Biochemist: The target is a bacterial glutaredoxin: MPQIEIYTQPGCPYCIRAVGLLESKKVDFKEINAPRGTKEREESIERSGGRTTVPQVFVDGQLIGGCDDLMALERQGQLDAKLGLG

The starting nanobody is: ELQLVESGGGLVQAGGSLTVSCAASGRPLSEYLMAWSRQAPGKERELVAGILRSGRTFYADTVKGRFTISRDNAKNTLYLQMNSLKPEDTAMYYCAAKDEYSTDPRGKWEYWGQGTQVTVSG

Predicted starting complex, target first:
């Protein structure tokens, strides 16, 4: 099973969309609450190589991207492969 | 207005070391997420190392363990110490800055220096 992590913050519409897409794929994932000024936001910035926005999604430690990136992968038929679903 | 000027580039043999510097003026660099990026001919820029306002650092996998980013807030200067240099590290090295809480979804860096050339012969 792949290790899927998503950094989010409260009240974030892009986070809601990204989480919804992951839920629709029926994958287990860890949602990490990362509001501005927290250690978790610093982790998201660090792990993404400087991206300052949320959401940011990681699979087995590898950055997949934010909401727009996930949606693009889904439209291209590539998201399932990135999530380890084949 | 923040201005960034890099220096310290040059020619170095593979396995060697070099430090590049980025002098900031107009604003304290401690107010920004600061980074070094590099661009080799015909390639896209890639982020090499960053330092958050808190001082926490991060690195591209290709340079982890070999490069160290640091800053001196009193001198308003950012540094990149590069050890164990390889020919593939040859690039123009750029200092960059942005608001750590920027909401730009494209991830655009707001300020850039002109770059300093590092050439590793091997």
């Amino acid at each position: 099973m792949p290790q899927i992590e998503i950094y989010t913050q409260p009240g974030c519409p892009y986070c809601i969309r990204a989480v919804g897409l992951l839920e629709s794929k029926k994958v287990d994932f860890k949602e990490i609450n990362a509001p501005r000024g927290t250690k978790e936001r610093e982790e998201s910035i660090e792990r993404s190589g400087g991206r300052t926005t949320v959401p940011q999604v990681f699979v087995d430690g590898q950055l997949i991207g934010g909401c727009d990136d996930l949606m693009a992968l889904e439209r291209q038929g590539q998201l399932d492969a990135k999530l380890g679903l084949g | 207005e923040l201005q960034l000027v890099e220096s310290g580039g040059g020619l170095v043999q593979a396995g060697g070391s070099l430090t590049v510097s980025c002098a900031a003026s107009g604003r304290p660099l401690s107010e920004y997420l600061m980074a070094w990026s590099r661009q080799a001919p015909g390639k896209e820029r890639e982020l090499v190392a960053g330092i958050l306002r808190s001082g926490r650092t991060f690195y591209a996998d290709t340079v982890k363990g070999r490069f160290t980013i640091s800053r001196d807030n009193a001198k308003n200067t950012l540094y990149l110490q590069m050890n164990s240099l390889k020919p593939e590290d040859t690039a123009m090295y750029y200092c960059a800055a942005k608001d750590e809480y920027s909401t730009d979804p494209r991830g655009k860096w707001e300020y850039w220096g002109q770059g300093t050339q590092v050439t590793v012969s091997g």

Structural biologist: Every structure and binding effect we discuss is a computed prediction, not a measurement.

Biochemist: The binder's Asp99, in CDR3, only grazes target Thr52. Does D99G improve recognition of the target?

Structural biologist: No, predicted recognition is far worse than for the starting design, which remains the running best. No reliable binding pose emerges. So slight a contact hardly explains that, though glycine may make the loop too flexible.

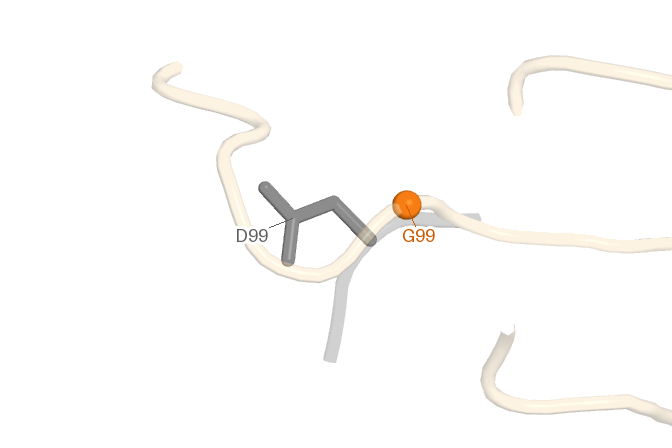
D99G laid onto the earlier pose, with the old residue gray and the new orange; target residues, blue in close-ups, are too distant to appear. Each close-up shows one of several predicted models, with close polar atoms joined by dashes; only those that persist from model to model count as bonds in the text.

Biochemist: In CDR2, Arg56 forms salt bridges with target Glu42 and Glu46, and Phe58 rests against target Glu46, Gly49 and Gly50. Up, down or flat: how does R56E with F58R affect binding?

Structural biologist: Far down, in the prediction, and the binder cannot be placed with confidence. An acid facing acids and the loss of an aromatic ring could each be responsible.

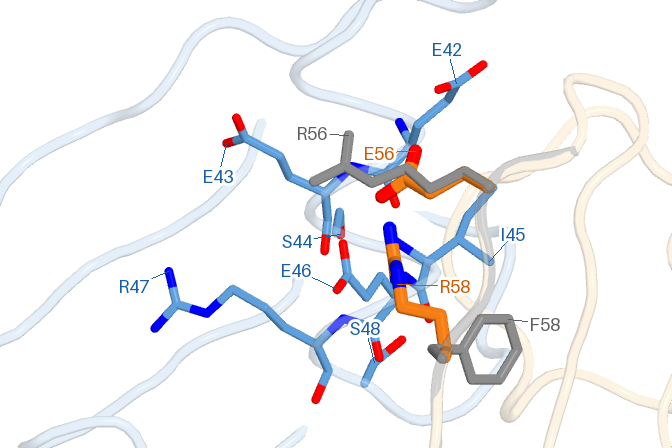
R56E and F58R laid onto the earlier pose, near target Glu42 and Glu46.

Biochemist: Binder Thr103 brushes target Arg36 and Thr53. Is T103D worth pursuing?

Structural biologist: Not for binding, which is predicted to stay about the same, so the swap is dropped. The aspartate forms a salt bridge with target Arg36, and binder Arg56 settles against target Glu42. The cost of stripping water from the new pair may cancel its attraction.

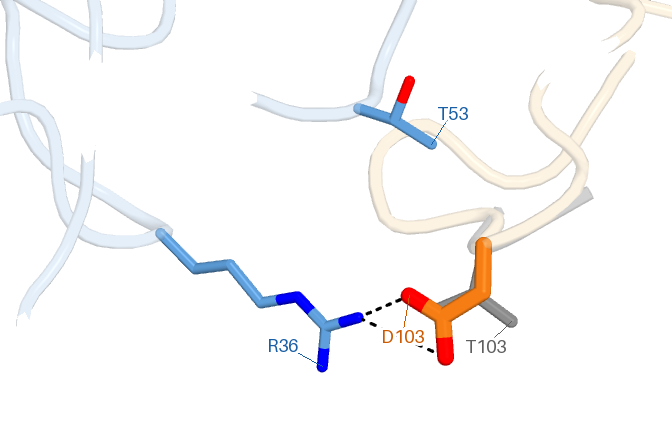
T103D with target Arg36 and Thr53.

Biochemist: Leu52 in CDR2 nestles against target Glu42 and Ile45. Does L52K improve recognition?

Structural biologist: No, modelled recognition worsens sharply, with no dependable pose. Lysine could in principle pair with the glutamate, but this spot probably needs a hydrophobic side chain to cover the isoleucine.

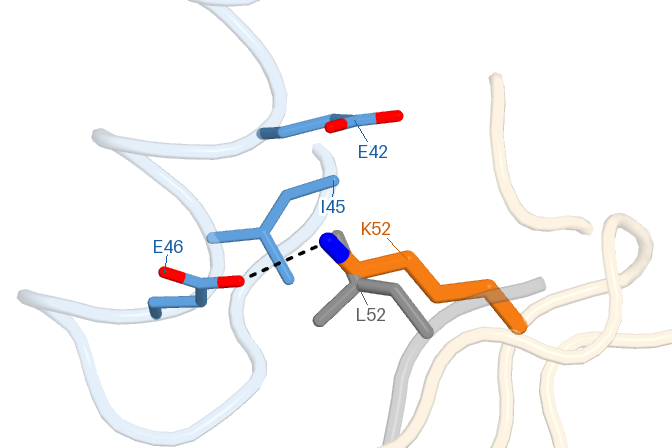
L52K with target Glu42, Ile45 and Glu46.

Biochemist: Binder Ser54 hydrogen-bonds to target Glu42, while binder Asp104 skims target Thr53. Is binding up, down or flat with S54G and D104G?

Structural biologist: Predicted binding goes down. Both glycines make only faint contact with those same partners. Losing the serine's hydrogen bond is a plausible cause, although either glycine could also loosen its loop.

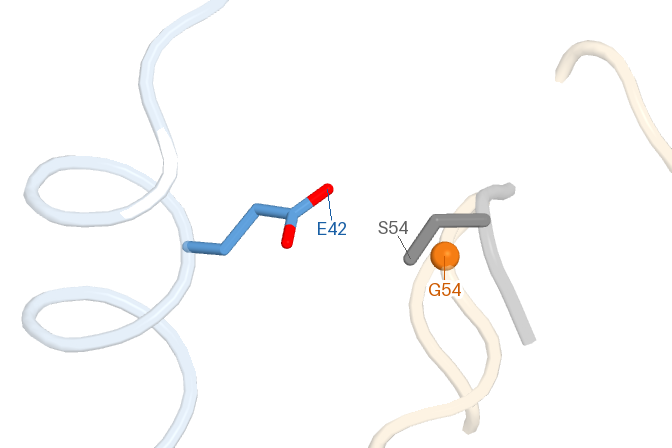
S54G with target Glu42.

Biochemist: Glu100 in CDR3 lies against target Ile45 and close to target Glu42, another acid. Is E100Q worth pursuing?

Structural biologist: Yes, it is predicted to bind far better and becomes the running best. Gln100 keeps the contact with target Ile45 and hydrogen-bonds to target Glu42. An amide has nearly the shape of the acid but is neutral and can donate a hydrogen bond, so it probably relieves repulsion without spoiling the fit.

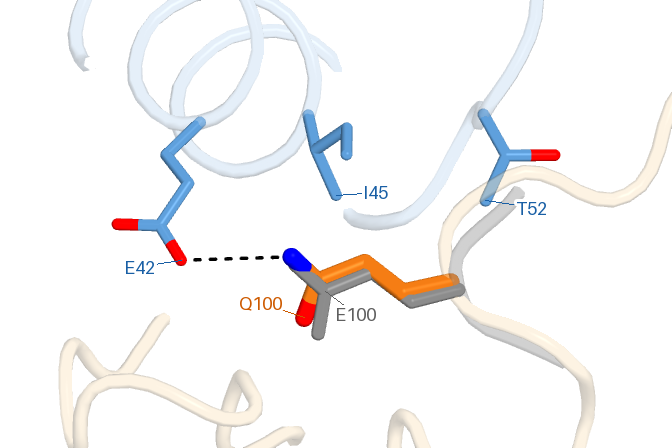
E100Q with target Glu42, Ile45 and Thr52.

Biochemist: In that design, binder Lys98 hydrogen-bonds to the backbone of target Gly50. Does adding K98T improve recognition?

Structural biologist: No, computed recognition is much worse. Threonine only just reaches target Thr52. New contacts appear elsewhere, including binder Trp109 against that residue, but binder Gln100 loses its hold on target Glu42 and Ile45, and binder Tyr101 its bond to target Gly37. Lysine's long reach may anchor the whole of CDR3.

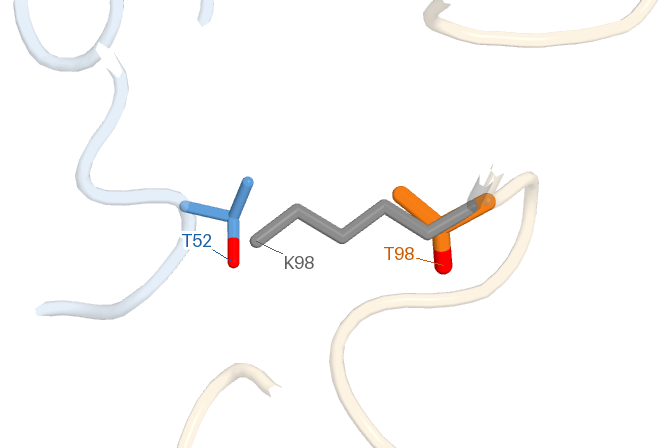
K98T with target Thr52, the earlier binder laid onto the new pose.

Biochemist: Binder Ser54 bonds to target Glu42. Binder Tyr101 leans on target Arg36 and Arg41 and hydrogen-bonds to the backbone of target Gly37. Up, down or flat for S54K with Y101W?

Structural biologist: Down from the running best, by prediction. Tryptophan spreads across target Arg36, Gly37, Arg41 and Ile45 but lacks the backbone bond. Lysine scarcely meets target Glu42, and binder Gln100 stops bonding to it. Broader packing apparently fails to repay the lost hydrogen bonds, though neither swap can be blamed alone.

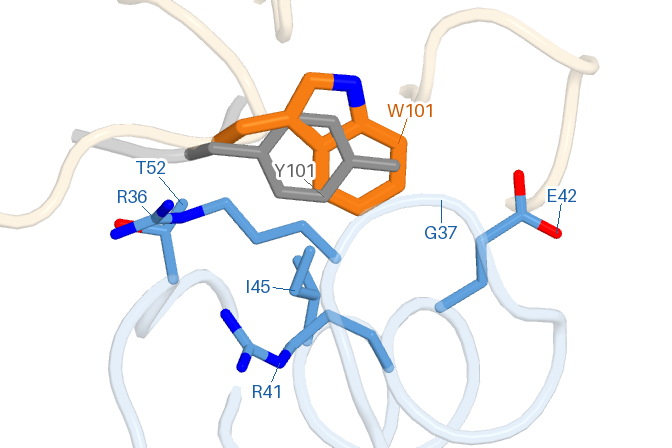
Y101W with target Arg36, Gly37, Arg41 and Ile45.

Biochemist: Binder Ser102 uses its backbone to hydrogen-bond to target Thr52. Is S102D worth pursuing?

Structural biologist: No, it is expected to bind worse. The bond survives, binder Lys98 gains contact with target Thr52, and binder Ser54 adds a backbone bond to target Glu42. The contacts do not explain the decline.

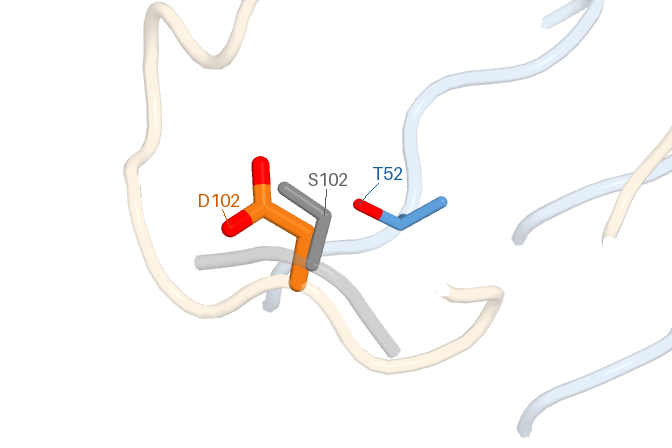
S102D with target Thr52.

Biochemist: In the running best, binder Arg56 lies along target Glu42 and Glu43 and forms a salt bridge with target Glu46, which binder Thr57 grazes. Do R56N and T57Y improve recognition?

Structural biologist: No, predicted recognition worsens. Asparagine only brushes target Glu42 and Glu46, and tyrosine remains a marginal contact. I suspect the missing salt bridge, but this design does not separate the swaps.

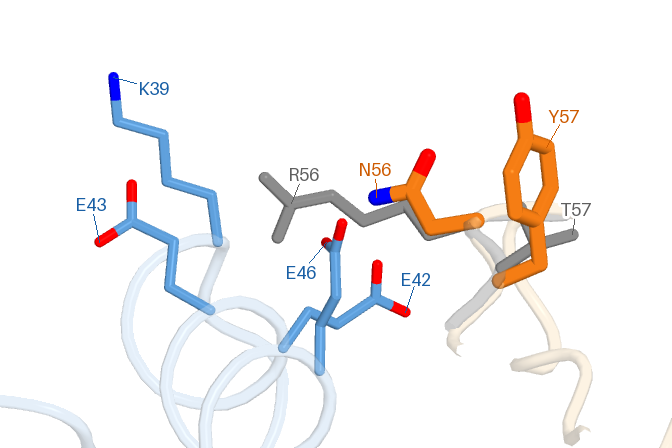
R56N and T57Y with target Glu42, Glu43 and Glu46.

Biochemist: Binder Asp99 and Asp104 lightly touch target Thr52 and Thr53, respectively. Do D99E and D104S send binding up or down, or leave it flat?

Structural biologist: Down, as modelled. Glutamate still just skims target Thr52, and serine has no lasting target contact. These small changes explain little; the aspartates may instead help shape CDR3.

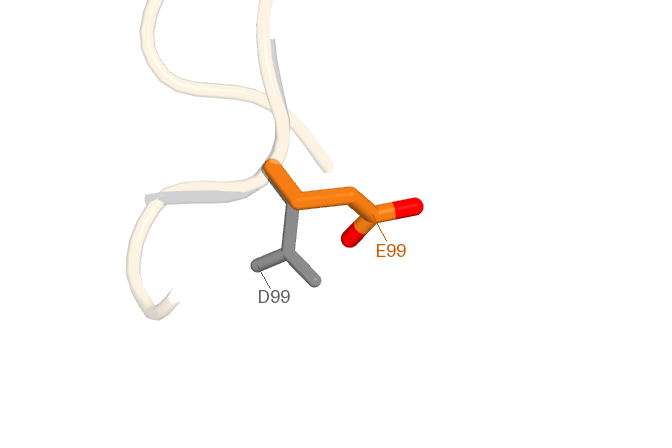
D99E, with no target residue near enough to draw.

Biochemist: Binder Gln100 engages target Glu42 and Ile45, and binder Tyr101 engages target Arg36, Gly37 and Arg41. Is Q100F with Y101L worth pursuing?

Structural biologist: No, it is predicted to bind far worse. The pose shifts, leaving phenylalanine against target Gly37 and leucine against target Arg36. Some contacts form elsewhere, but binder Ser102 loses its backbone bond to target Thr52. Neither new side chain can hydrogen-bond, which may let the loop slip out of place.

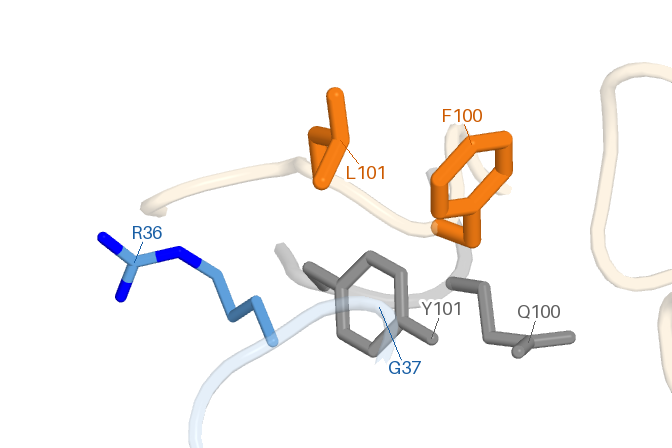
Q100F and Y101L with target Arg36 and Gly37, the earlier binder laid onto the new pose.

Biochemist: Take binder Tyr101 alone, beside target Arg36, Gly37 and Arg41. Does Y101R improve recognition?

Structural biologist: No, computed recognition falls steeply. The new arginine sits close to target Arg36, and the tyrosine's packing and hydrogen bond are gone. Repulsion between positive charges probably compounds that loss, despite added packing between binder Arg56 and target Glu46.

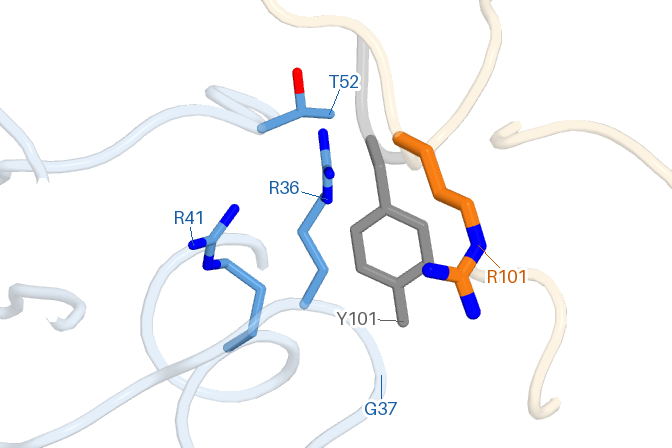
Y101R with target Arg36, Gly37 and Arg41.

Biochemist: And Y101N, replacing the same tyrosine with a neutral amide: up, down or flat?

Structural biologist: Predicted binding is down. Asparagine keeps contact with target Arg36 but loses target Arg41 and the bond to target Gly37, while binder Ser54 gains a backbone bond to target Glu42. Asparagine avoids a charge clash, yet seems too short to do the tyrosine's job.

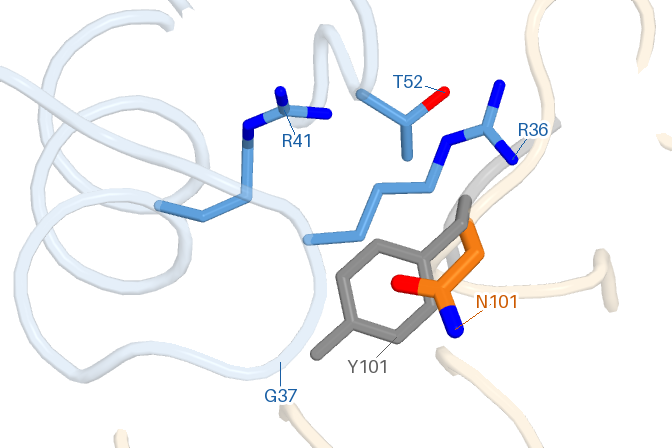
Y101N with target Arg36, Gly37 and Arg41.

Biochemist: Binder Leu52 and Gln100 both contact target Glu42 and Ile45. Is L52H with Q100L worth pursuing?

Structural biologist: No, expected binding is much weaker, and there is no trustworthy pose to inspect. Histidine may suit the hydrophobic contact poorly, and leucine cannot offer the glutamate a hydrogen bond. Either could matter.

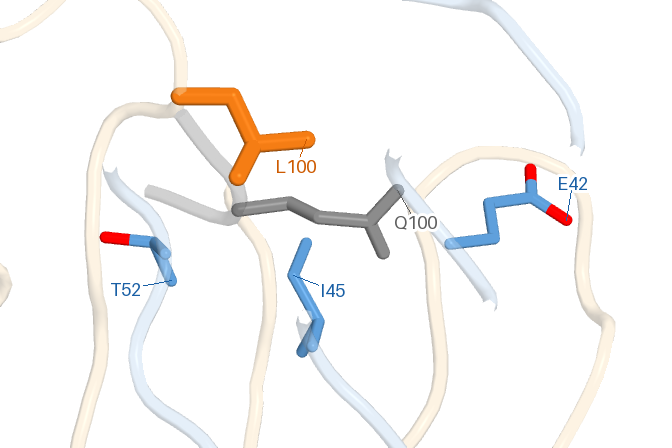
Q100L with target Glu42, Ile45 and Thr52.

Biochemist: Binder Ser54 bonds to target Glu42, and binder Arg56 spans target Glu42, Glu43 and Glu46. Up, down or flat for S54D with R56T?

Structural biologist: Sharply down, by prediction. Aspartate brings negative charge near target Glu42, threonine touches target Glu46 without a salt bridge, and binder Gln100 loses its hydrogen bond. Together the swaps make CDR2 more negative, a likely mismatch with this acidic helix.

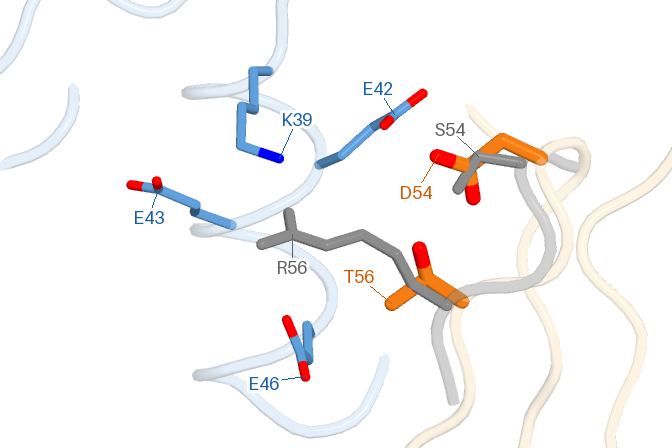
S54D and R56T with target Glu42, Glu43 and Glu46.

Biochemist: Does R56Y alone, replacing the binder's salt-bridge partner for target Glu46, improve recognition?

Structural biologist: No, modelled recognition is far worse. Tyrosine rests against that glutamate but cannot pair with its charge, and the contacts with target Glu42 and Glu43 disappear. Bulk seems a poor substitute for a long, positive side chain.

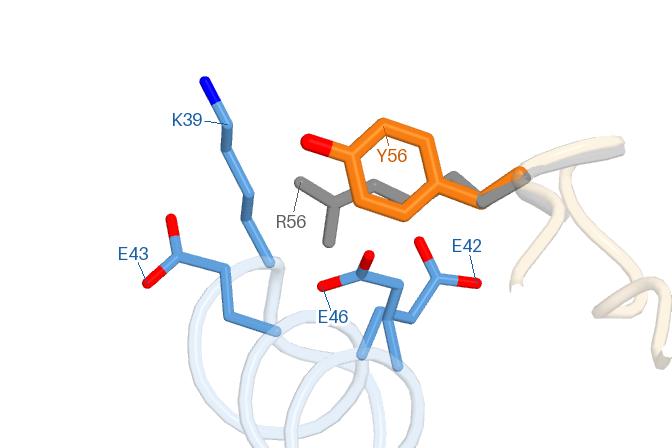
R56Y with target Glu42, Glu43 and Glu46.

Biochemist: Binder Phe58 covers target Glu46, Gly49 and Gly50. Is binding up, down or flat with F58N?

Structural biologist: Computed binding is far down. Asparagine retains target Glu46 and Gly49 but loses Gly50, while binder Leu33 picks up target Ile45 and Gly50. Glycines leave their backbone exposed, and a flat ring probably covers that surface much better than a small amide.

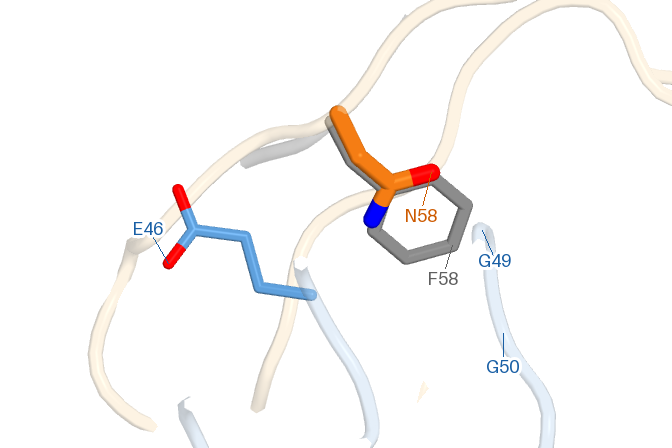
F58N with target Glu46, Gly49 and Gly50.

Biochemist: Gly107 and Lys108 in CDR3 have no persistent contact with the target. Do G107N and K108R improve recognition?

Structural biologist: Yes, predicted recognition improves, making this the running best. Asparagine lies against target Arg51 and hydrogen-bonds to the backbones of target Thr52 and Thr53 and the latter's side chain. Binder Arg108 makes no steady contact. Binder Leu33 and Lys98 gain packing against target Ile45 and Thr52, respectively, while binder Gln100 loses its hydrogen bond. The new amide plausibly secures the target's loop, but neither swap is assessed alone, so the gain belongs to the pair.

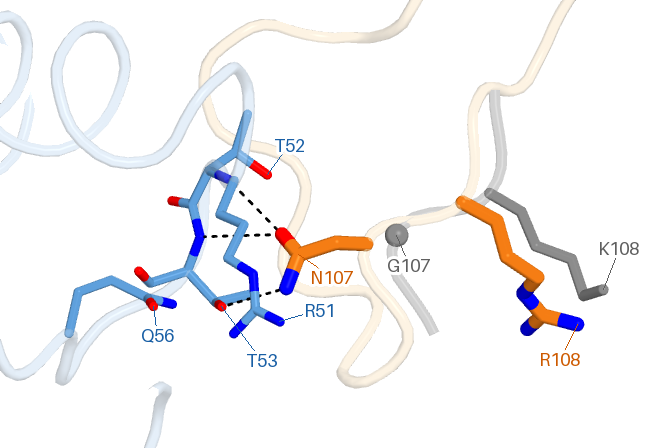
G107N and K108R with target Arg51, Thr52 and Thr53.

Biochemist: Which design is best overall?

Structural biologist: The one carrying E100Q, G107N and K108R. It is predicted to bind far better than the start, with a confidently modelled interface: ELQLVESGGGLVQAGGSLTVSCAASGRPLSEYLMAWSRQAPGKERELVAGILRSGRTFYADTVKGRFTISRDNAKNTLYLQMNSLKPEDTAMYYCAAKDQYSTDPRNRWEYWGQGTQVTVSG

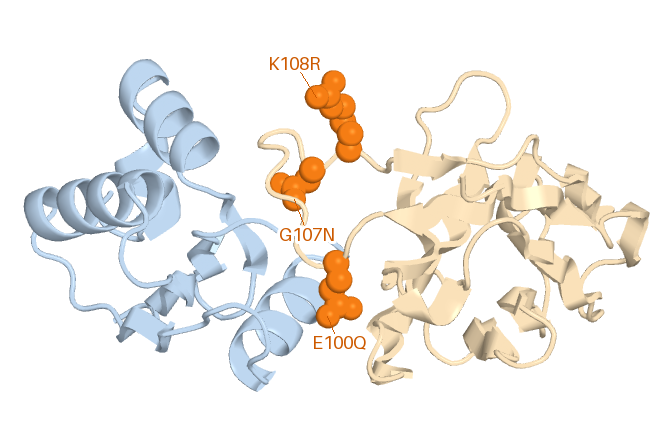
The final complex, with the target pale blue, the binder pale orange and the side chains changed by E100Q, G107N and K108R as orange spheres.

Biochemist: What does this target want from a binder?

Structural biologist: At the target's acidic helix, around Glu42 and Glu46, the predictions favor a long positive side chain at binder position 56, a small hydrogen-bond donor at 54 and a neutral amide at 100. The best design lacks the Gln100 hydrogen bond, which hints that removing the charge matters more than making that bond.

They also favor hydrophobic cover, with binder Leu52 against target Ile45 and the ring of binder Phe58 over target Gly49 and Gly50. Along the target's loops, they favor hydrogen bonds from binder Lys98 to Gly50, from binder Tyr101 to Gly37 and from the backbone of binder Ser102 to Thr52. Binder Asn107, introduced together with Arg108, extends that network to target Thr53.

The predictions argue against acids facing target Glu42, positive charge beside target Arg36, polar replacements at binder positions 52 and 58, and shortening binder Lys98 or Tyr101. They also favor leaving binder Asp99 alone, even though it hardly meets the target.